The target is a NOL1/NOP2/sun family protein from Eubacteriales.

Target sequence: MALKKEEYPAVIDFQPEDERAVRYLKGETIAVSSEEEASLDSRFSWILVCTGGFPLGWAKRLKGSLKNKYYPGWRWQ

Starting binder: SKELIKKIEKLAKEYAKEENREANYLEKQLKAAGLSPSTIKKIKKFFRKAFRKQFKRMIKIMLKLAAND

The predicted pose of the binder on its target:
Amino acid sequence: MALKKEEYPAVIDFQPEDERAVRYLKGETIAVSSEEEASLDSRFSWILVCTGGFPLGWAKRLKGSLKNKYYPGWRWQ
Amino acid sequence: SKELIKKIEKLAKEYAKEENREANYLEKQLKAAGLSPSTIKKIKKFFRKAFRKQFKRMIKIMLKLAAND
Repeated sequence: MALKKEEYPAVIDFQPEDERAVRYLKGETIAVSSEEEASLDSRFSWILVCTGGFPLGWAKRLKGSLKNKYYPGWRWQ
Repeated sequence: SKELIKKIEKLAKEYAKEENREANYLEKQLKAAGLSPSTIKKIKKFFRKAFRKQFKRMIKIMLKLAAND
């Protein structure tokens, strides 16, 4: 059962033509504008990233950006 | 090698602790925002599944790099 965009409070929904949706899918950290950041409920550090109303995945909220790959504690040998 | 396996086991334990911490914190935020218990349970399940998938991907990459050494 897939999570619906409307079920989560803190969503950023990119227009389908926004390059950031493709960059998110490639695993990149995404820059967001001051206006976009302000629109996100400040209570949430995890943001649901969508495109055209469809959820793509999670991102960790940072100042001015959304971090795609959150791998706590990973270290190479 | 045995050293790589031990590193992976330690990372798995750290990752599991971090997943639990983040999921519990997320649950508190969702409760404070007034979401129903059934919706919170669904969100947590989806979050944990995505979190574990990312860890498995990281482990696959580490194993491929070690095999190419």

Every structure and binding outcome here is computed, not measured.

Trial 1 makes four changes to the binder: E14D, Y15F, Q29A and A66K. As far as predicted binding goes, they are highly detrimental. In the starting design, our incumbent, Tyr15 rests against the target's Pro72 and Gln29 against its Phe44, while Glu14 and Ala66 make no lasting contact. Alanine offers Phe44 less surface, but the variant cannot be placed reliably on the target, so I can't single out a cause.

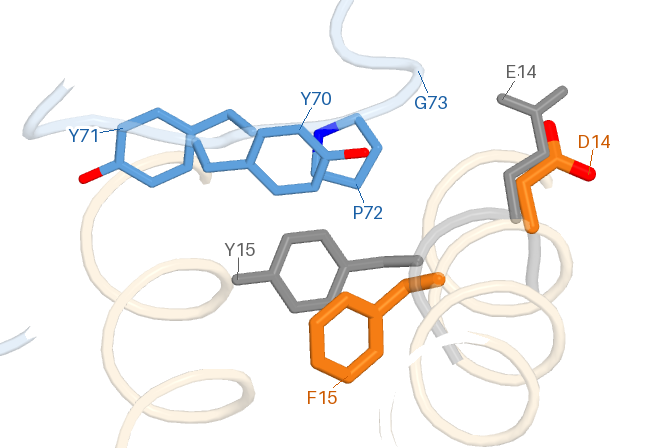
Y15F and E14D overlaid on the earlier pose near target Tyr70, Tyr71 and Pro72, with old side chains gray, new ones orange and target residues blue. Here and below, any dashes link polar atoms that lie close in one sampled model; the text goes by what most predictions agree on, which may be fewer bonds.

Trial 2 pairs T39K with Q54V. If I had to sum up the prediction, it'd be much worse. The binder's Thr39 only grazes target Glu7, but its Gln54 lies against target Tyr71 and hydrogen-bonds to it. Valine's side chain cannot make that bond, which may matter, though the variant yields no trustworthy complex to check.

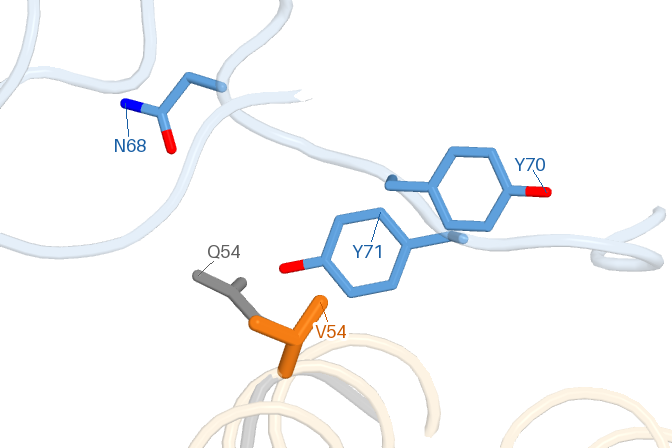
Q54V overlaid on the earlier pose, near target Asn68, Tyr70 and Tyr71.

Trial 3 tries Q29E and I43L. Predicted affinity afterward: sharply reduced. The changes put a charge beside the target's Phe44 and reshape the side chain touching its Tyr8. Both look modest, yet the binding mode becomes uncertain, and the old contacts don't tell us why.

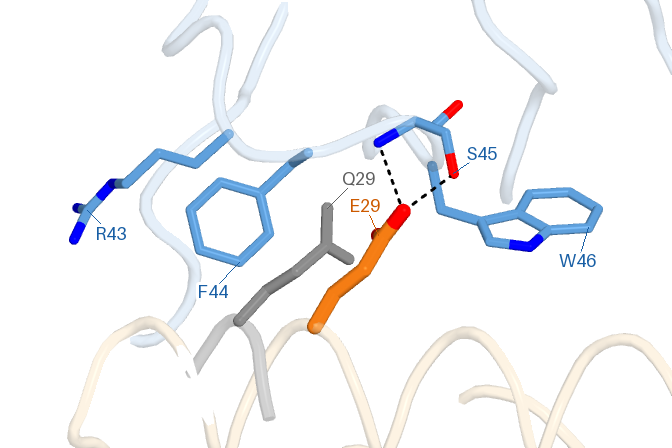
Q29E beside target Arg43, Phe44, Ser45 and Trp46.

Trial 4 combines E18F, E22Q, A33V and M58Y. My guess, from the prediction, is that they greatly weaken binding. On the binder's first helix, Glu18 hydrogen-bonds to target Tyr70, and Glu22 to target Trp46 while also pairing with Lys60. Both acids go, and bulkier side chains arrive opposite the target's Phe44 and Tyr71. No dependable arrangement emerges, and any of these could be responsible.

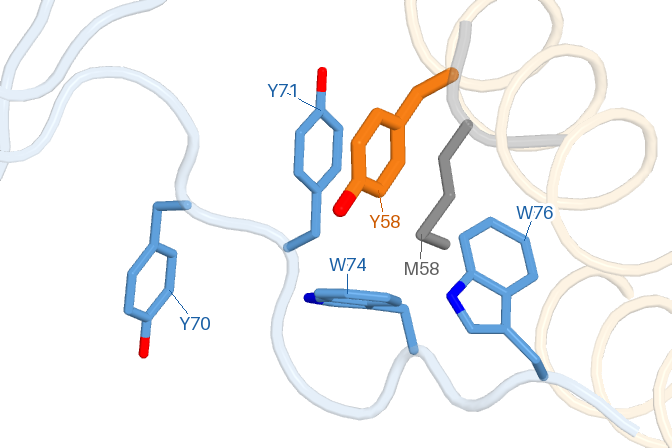
M58Y overlaid on the earlier pose, near target Tyr70, Tyr71, Trp74 and Trp76.

Trial 5 brings L4Q, E14K, Q29Y and A66Y. For target binding, the computed effect is strongly detrimental. Of the replaced residues, only Gln29 has a steady partner on the target, Phe44. A tyrosine might be too bulky there, but the complex is too uncertain to show it, and the other changes could affect the binder's own helices.

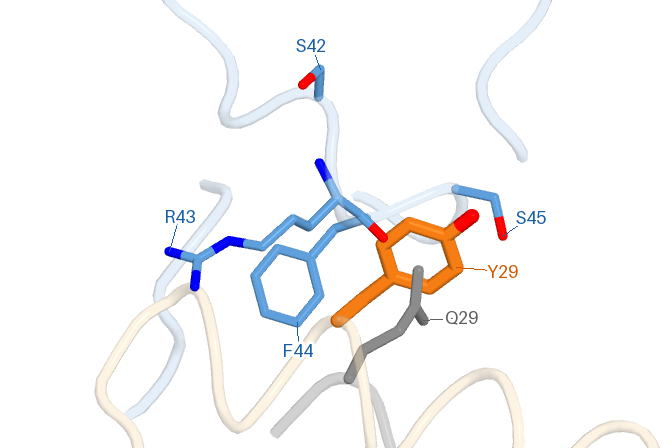
Q29Y overlaid on the earlier pose, near target Arg43, Phe44 and Ser45.

Trial 6 makes E22D and Y25D, both on the first helix. In a word, the prediction is better. The shorter Asp22 stays against target Trp46, but trades its hydrogen bond there for one to Tyr70, and its salt bridge moves from Lys60 to Lys69. Binder Asp25, like the tyrosine before it, only brushes the target.

Nearby, the binder's Leu26 shifts from target Phe44 to Trp46, and its Gln29 gains hydrogen bonds to the side chain and backbone of target Ser45. I infer that the helix sits more favorably, despite some lost contact with the target's Pro9 and Ala2. Both changes enter the incumbent.

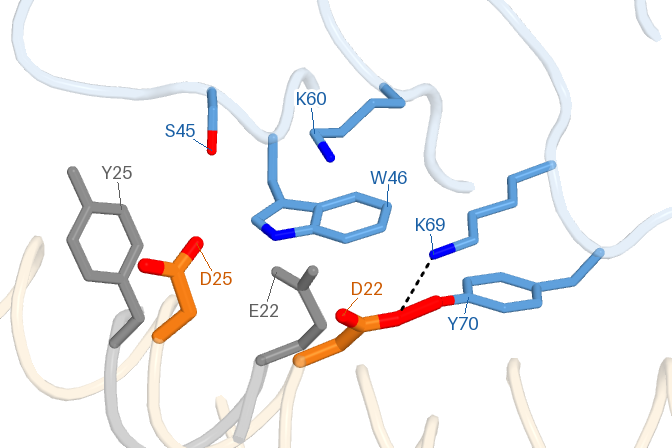
E22D and Y25D with target Ser45, Trp46, Lys60, Lys69 and Tyr70.

Trial 7 tests Q29H with F47Y. Expected affinity for the target: greatly reduced. Histidine may not reproduce Gln29's bonds to target Ser45, and tyrosine adds a hydroxyl where binder Phe47 nestles against target Trp46 and Trp58. Either could be costly, but the model settles on no convincing placement.

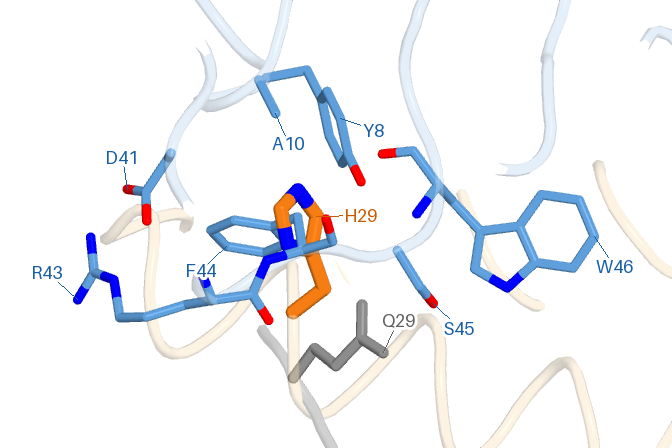
Q29H overlaid on the earlier pose, near target Tyr8, Phe44, Ser45 and Trp46.

Trial 8 makes E18Q and R57S. Going by the model, my guess is that binding is about unchanged. Binder position 18 now only skims target Lys69, whether acid or amide, and position 57 has no lasting partner either way. There seems little to gain or lose, and the incumbent stays.

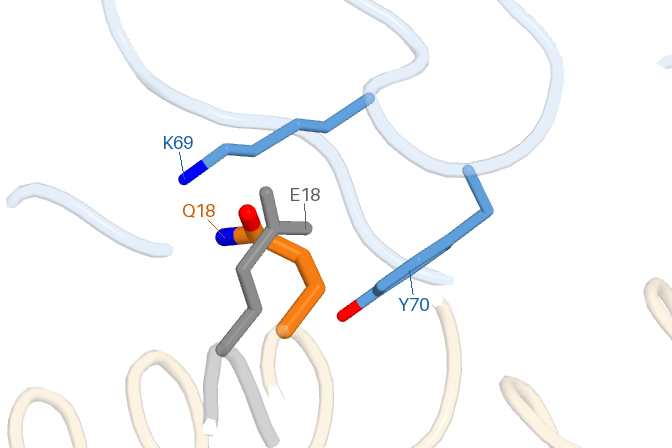
E18Q near target Lys69 and Tyr70.

Trial 9 introduces L35F, F46Y and F51M. As far as modelled binding goes, the set is beneficial. In the binder's loop, Phe35 keeps the contact with target Pro9 and reaches Phe44 too. On the second helix, Tyr46 keeps the target's Leu3 and Trp58 and adds its Met1, while Met51 takes over the contact with target Tyr70. Broader coverage of nonpolar surface is a plausible explanation, though I can't divide the credit. All three are carried forward.

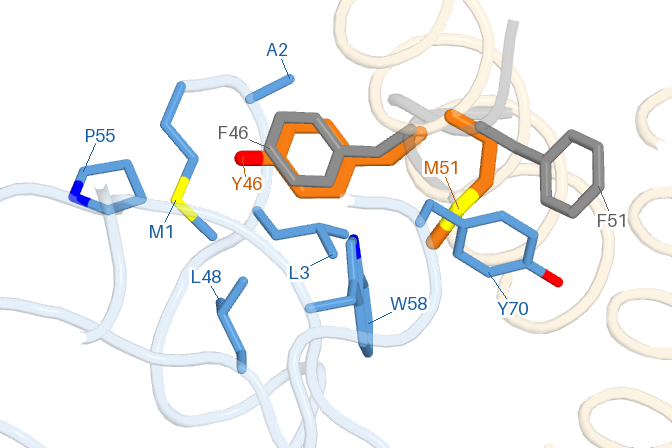
F46Y and F51M with target Met1, Leu3, Trp58 and Tyr70.

Trial 10 combines K10R, Y15F, Q29E and A50L. My one-word summary of the prediction is better. Binder Ala50 hardly reaches target Trp58, whereas leucine settles against both Gly57 and Trp58, apparently filling spare room. Glu29 preserves the hydrogen bonds to target Ser45 and the contact with Phe44. Binder position 10 stays clear of the target, and position 15 loses its contact with target Tyr70.

All four join the incumbent. Notice that Y15F and Q29E each appeared earlier in a set that fared badly: a group's result is no verdict on each member.

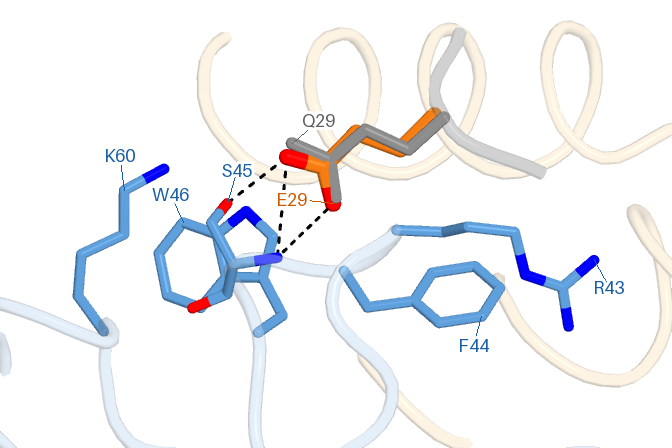
Q29E with target Phe44, Ser45, Trp46 and Lys60.

Trial 11 makes K49R and Q54N on the second helix. Computed affinity for the target: improved. Binder Arg49 lies against target Met1, which the lysine only grazed. Gln54 has by now only glancing contacts, while the shorter Asn54 hydrogen-bonds to the backbone of target Leu56 and rests against Tyr70. Its amide may simply be at a better distance, though the arginine could contribute too. Both are kept, although binder Lys7 loses a hydrogen bond to the backbone of target Trp76.

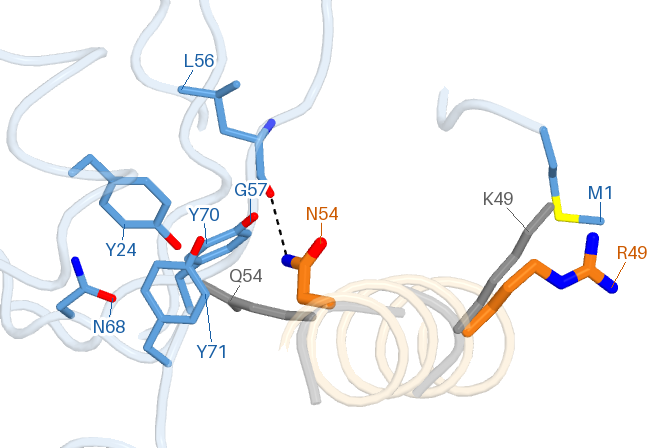
Q54N and K49R with target Met1, Leu56, Gly57 and Tyr70.

Trial 12 tries E14F and E29L. My reading of the prediction is that they weaken binding. Binder Phe14 gains a firmer contact with target Trp76. Leu29 still touches target Phe44, but has no polar tip to hydrogen-bond with Ser45. I suspect that loss outweighs the added nonpolar contact, though neither change is tested alone. The incumbent stands.

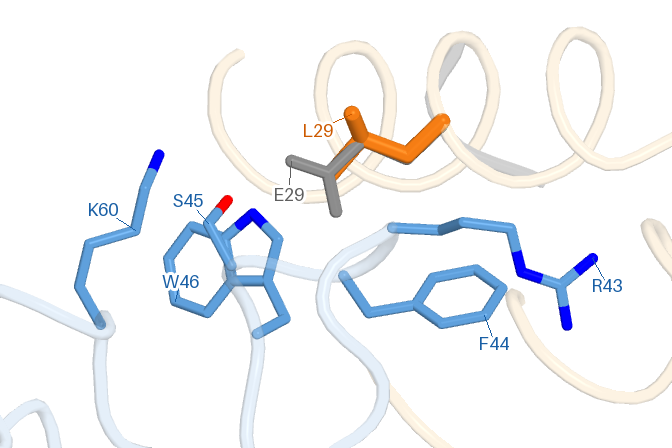
E29L beside target Phe44, Ser45 and Trp46.

Trial 13 pairs L26I with K53R. Where predicted binding is concerned, they are roughly neutral. Binder Ile26 keeps the target's Tyr8 and Trp46 and adds its Trp58, and Arg53 makes new hydrogen bonds to the target backbone at Pro55 and Leu56. Meanwhile, binder Leu11 loses target Trp76. The added contacts bring no clear advantage, and neither change is kept.

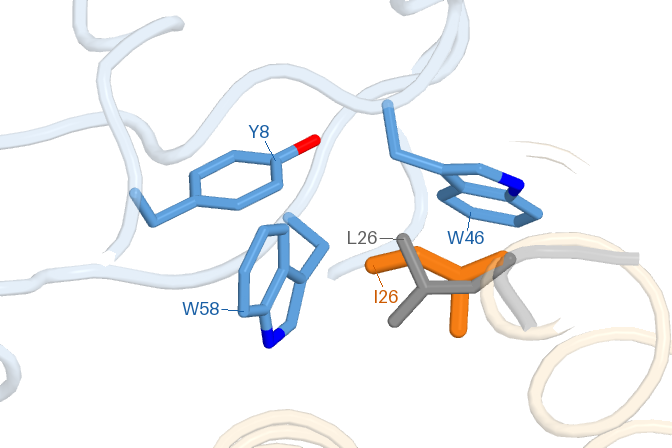
L26I among target Tyr8, Trp46 and Trp58.

Trial 14 makes L11E, T39N and F47W. Summed up briefly, the prediction is far worse. Binder Leu11's contact with target Trp76 disappears with the charged glutamate, and Asn39 gives up a faint touch on target Glu7. Trp47 still meets the target's Trp46 and Trp58, but neighboring contacts rearrange, with binder Leu26 leaving target Tyr8. The larger ring may crowd this patch, although the contacts alone don't account for so large a drop. None of it is kept.

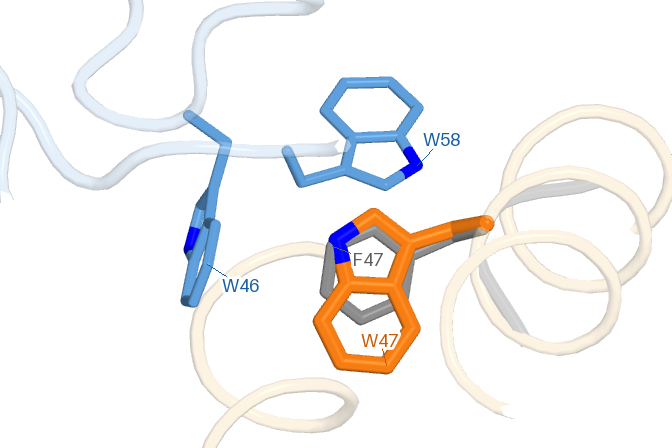
F47W against target Trp46 and Trp58.

Trial 15 combines E18M, L26I and K42R. Modelled affinity afterward: essentially unchanged. In this incumbent, Glu18 forms salt bridges with target Lys69 and Arg75, which methionine gives up. Binder Ile26 again reaches target Trp58, and Arg42 preserves the salt bridge to target Glu7. Either Glu18's bridges are worth little, as is common for exposed ones, or the other changes compensate. The incumbent remains.

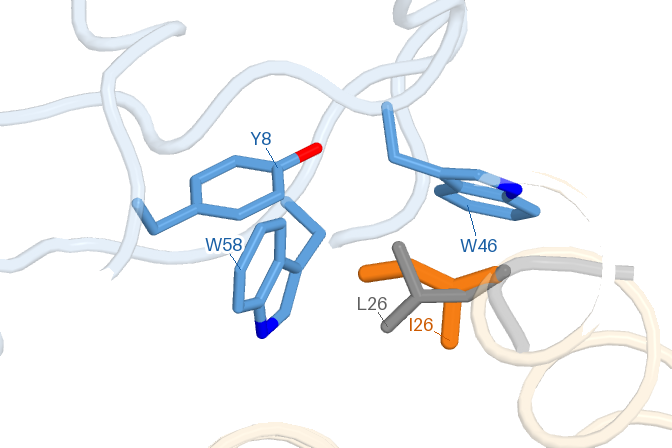
L26I with target Tyr8, Trp46 and Trp58.

Trial 16 makes E14Q, E18M and L26I. My guess from the computation is that binding stays about the same. Binder Gln14 only skims target Gly73, Met18 exchanges the salt bridges for contact with target Pro72, and Ile26 adds target Trp58 as before. Glu18 again looks replaceable, at least alongside Ile26, but nothing is carried forward.

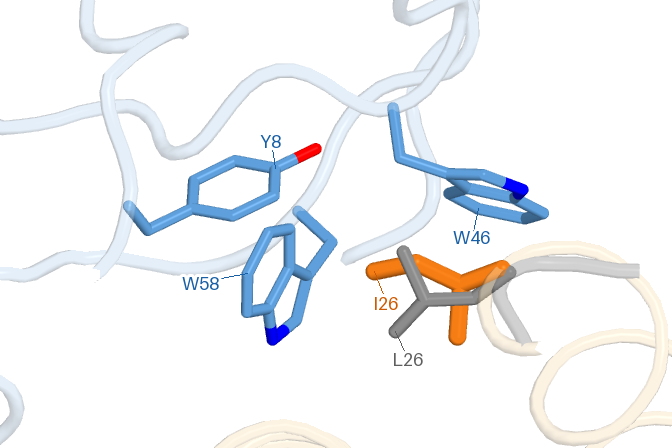
L26I and the target's Tyr8, Trp46 and Trp58.

Trial 17 brings K7R, E14Q and K42R. As far as binding goes, they are predicted to be about neutral. Binder Arg7 just reaches target Gln77, Gln14 leans on target Trp76, and Arg42 maintains the salt bridge with target Glu7. Binder Arg21 also comes near the like-charged target Lys69. These look like small peripheral adjustments, and the incumbent holds.

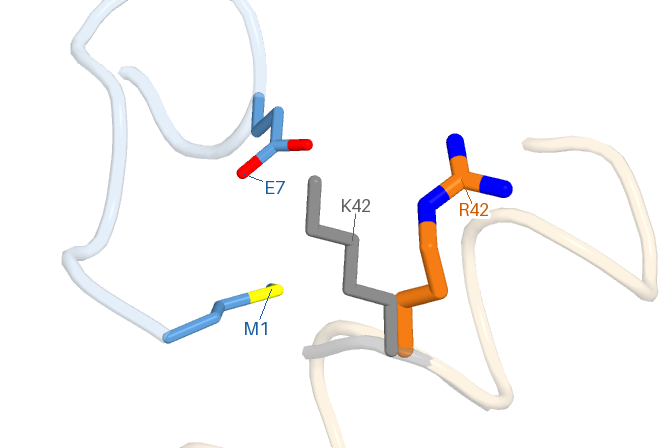
K42R near target Met1 and Glu7.

Trial 18 makes K7R and E14Q. In a word, the prediction is neutral. Binder Arg7 again brushes target Gln77, while Gln14 has no lasting partner. This differs from the previous variant only at binder position 42, suggesting that lysine and arginine serve about equally there. Neither change is adopted.

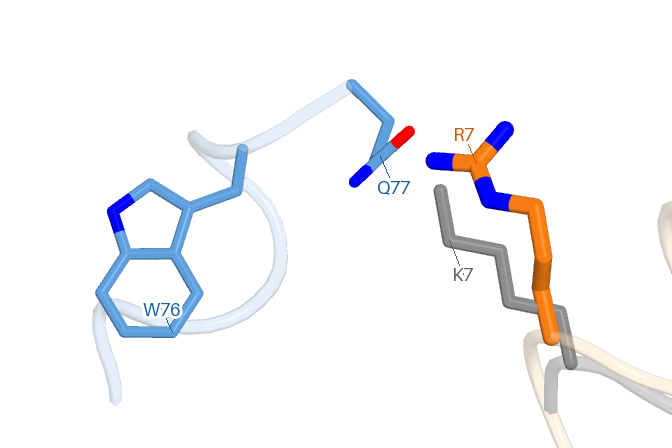
K7R near target Trp76 and Gln77.

The best design overall is therefore the one from trial 11, with a confidently modelled interface and far better predicted binding than the start. It carries K10R, Y15F, E22D, Y25D, Q29E, L35F, F46Y, K49R, A50L, F51M and Q54N.

Final binder: SKELIKKIERLAKEFAKEENRDANDLEKELKAAGFSPSTIKKIKKYFRRLMRKNFKRMIKIMLKLAAND

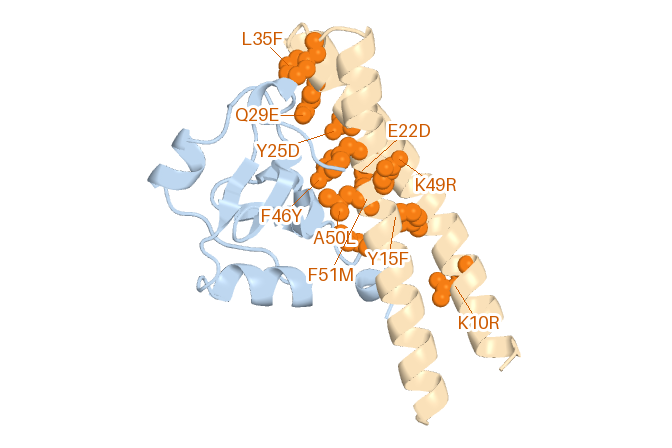
The final complex, with the target pale blue, the binder pale orange and side chains that differ from the start as orange spheres.

So what does this target want? The predictions favor nonpolar cover for its aromatic residues. Binder Leu26, Leu30, Phe35 and Ile43 cover the target's Tyr8 and Phe44, while Tyr46, Phe47, Leu50 and Met51 gather around its Trp58, with Leu26 and Phe47 also meeting Trp46. At the edges, binder Leu11, Phe15 and Arg49 rest on target Trp76, Pro72 and Met1, respectively.

They also favor well-placed polar groups. Aspartates at binder positions 22 and 25 end up paired with target Lys69 and Lys60. Position 29 suits glutamate or glutamine, which can hydrogen-bond to target Ser45; asparagine at 54 reaches the backbone of target Leu56; and either lysine or arginine at 42 pairs with target Glu7.

The predictions discourage nonpolar or ring-bearing replacements at binder position 29, anything larger than phenylalanine at 47, valine at 54 and an acid at 11, though each warning comes from changes made in groups. Polar swaps at 7 and 14 offer little, and extra contacts alone do not guarantee better predicted binding.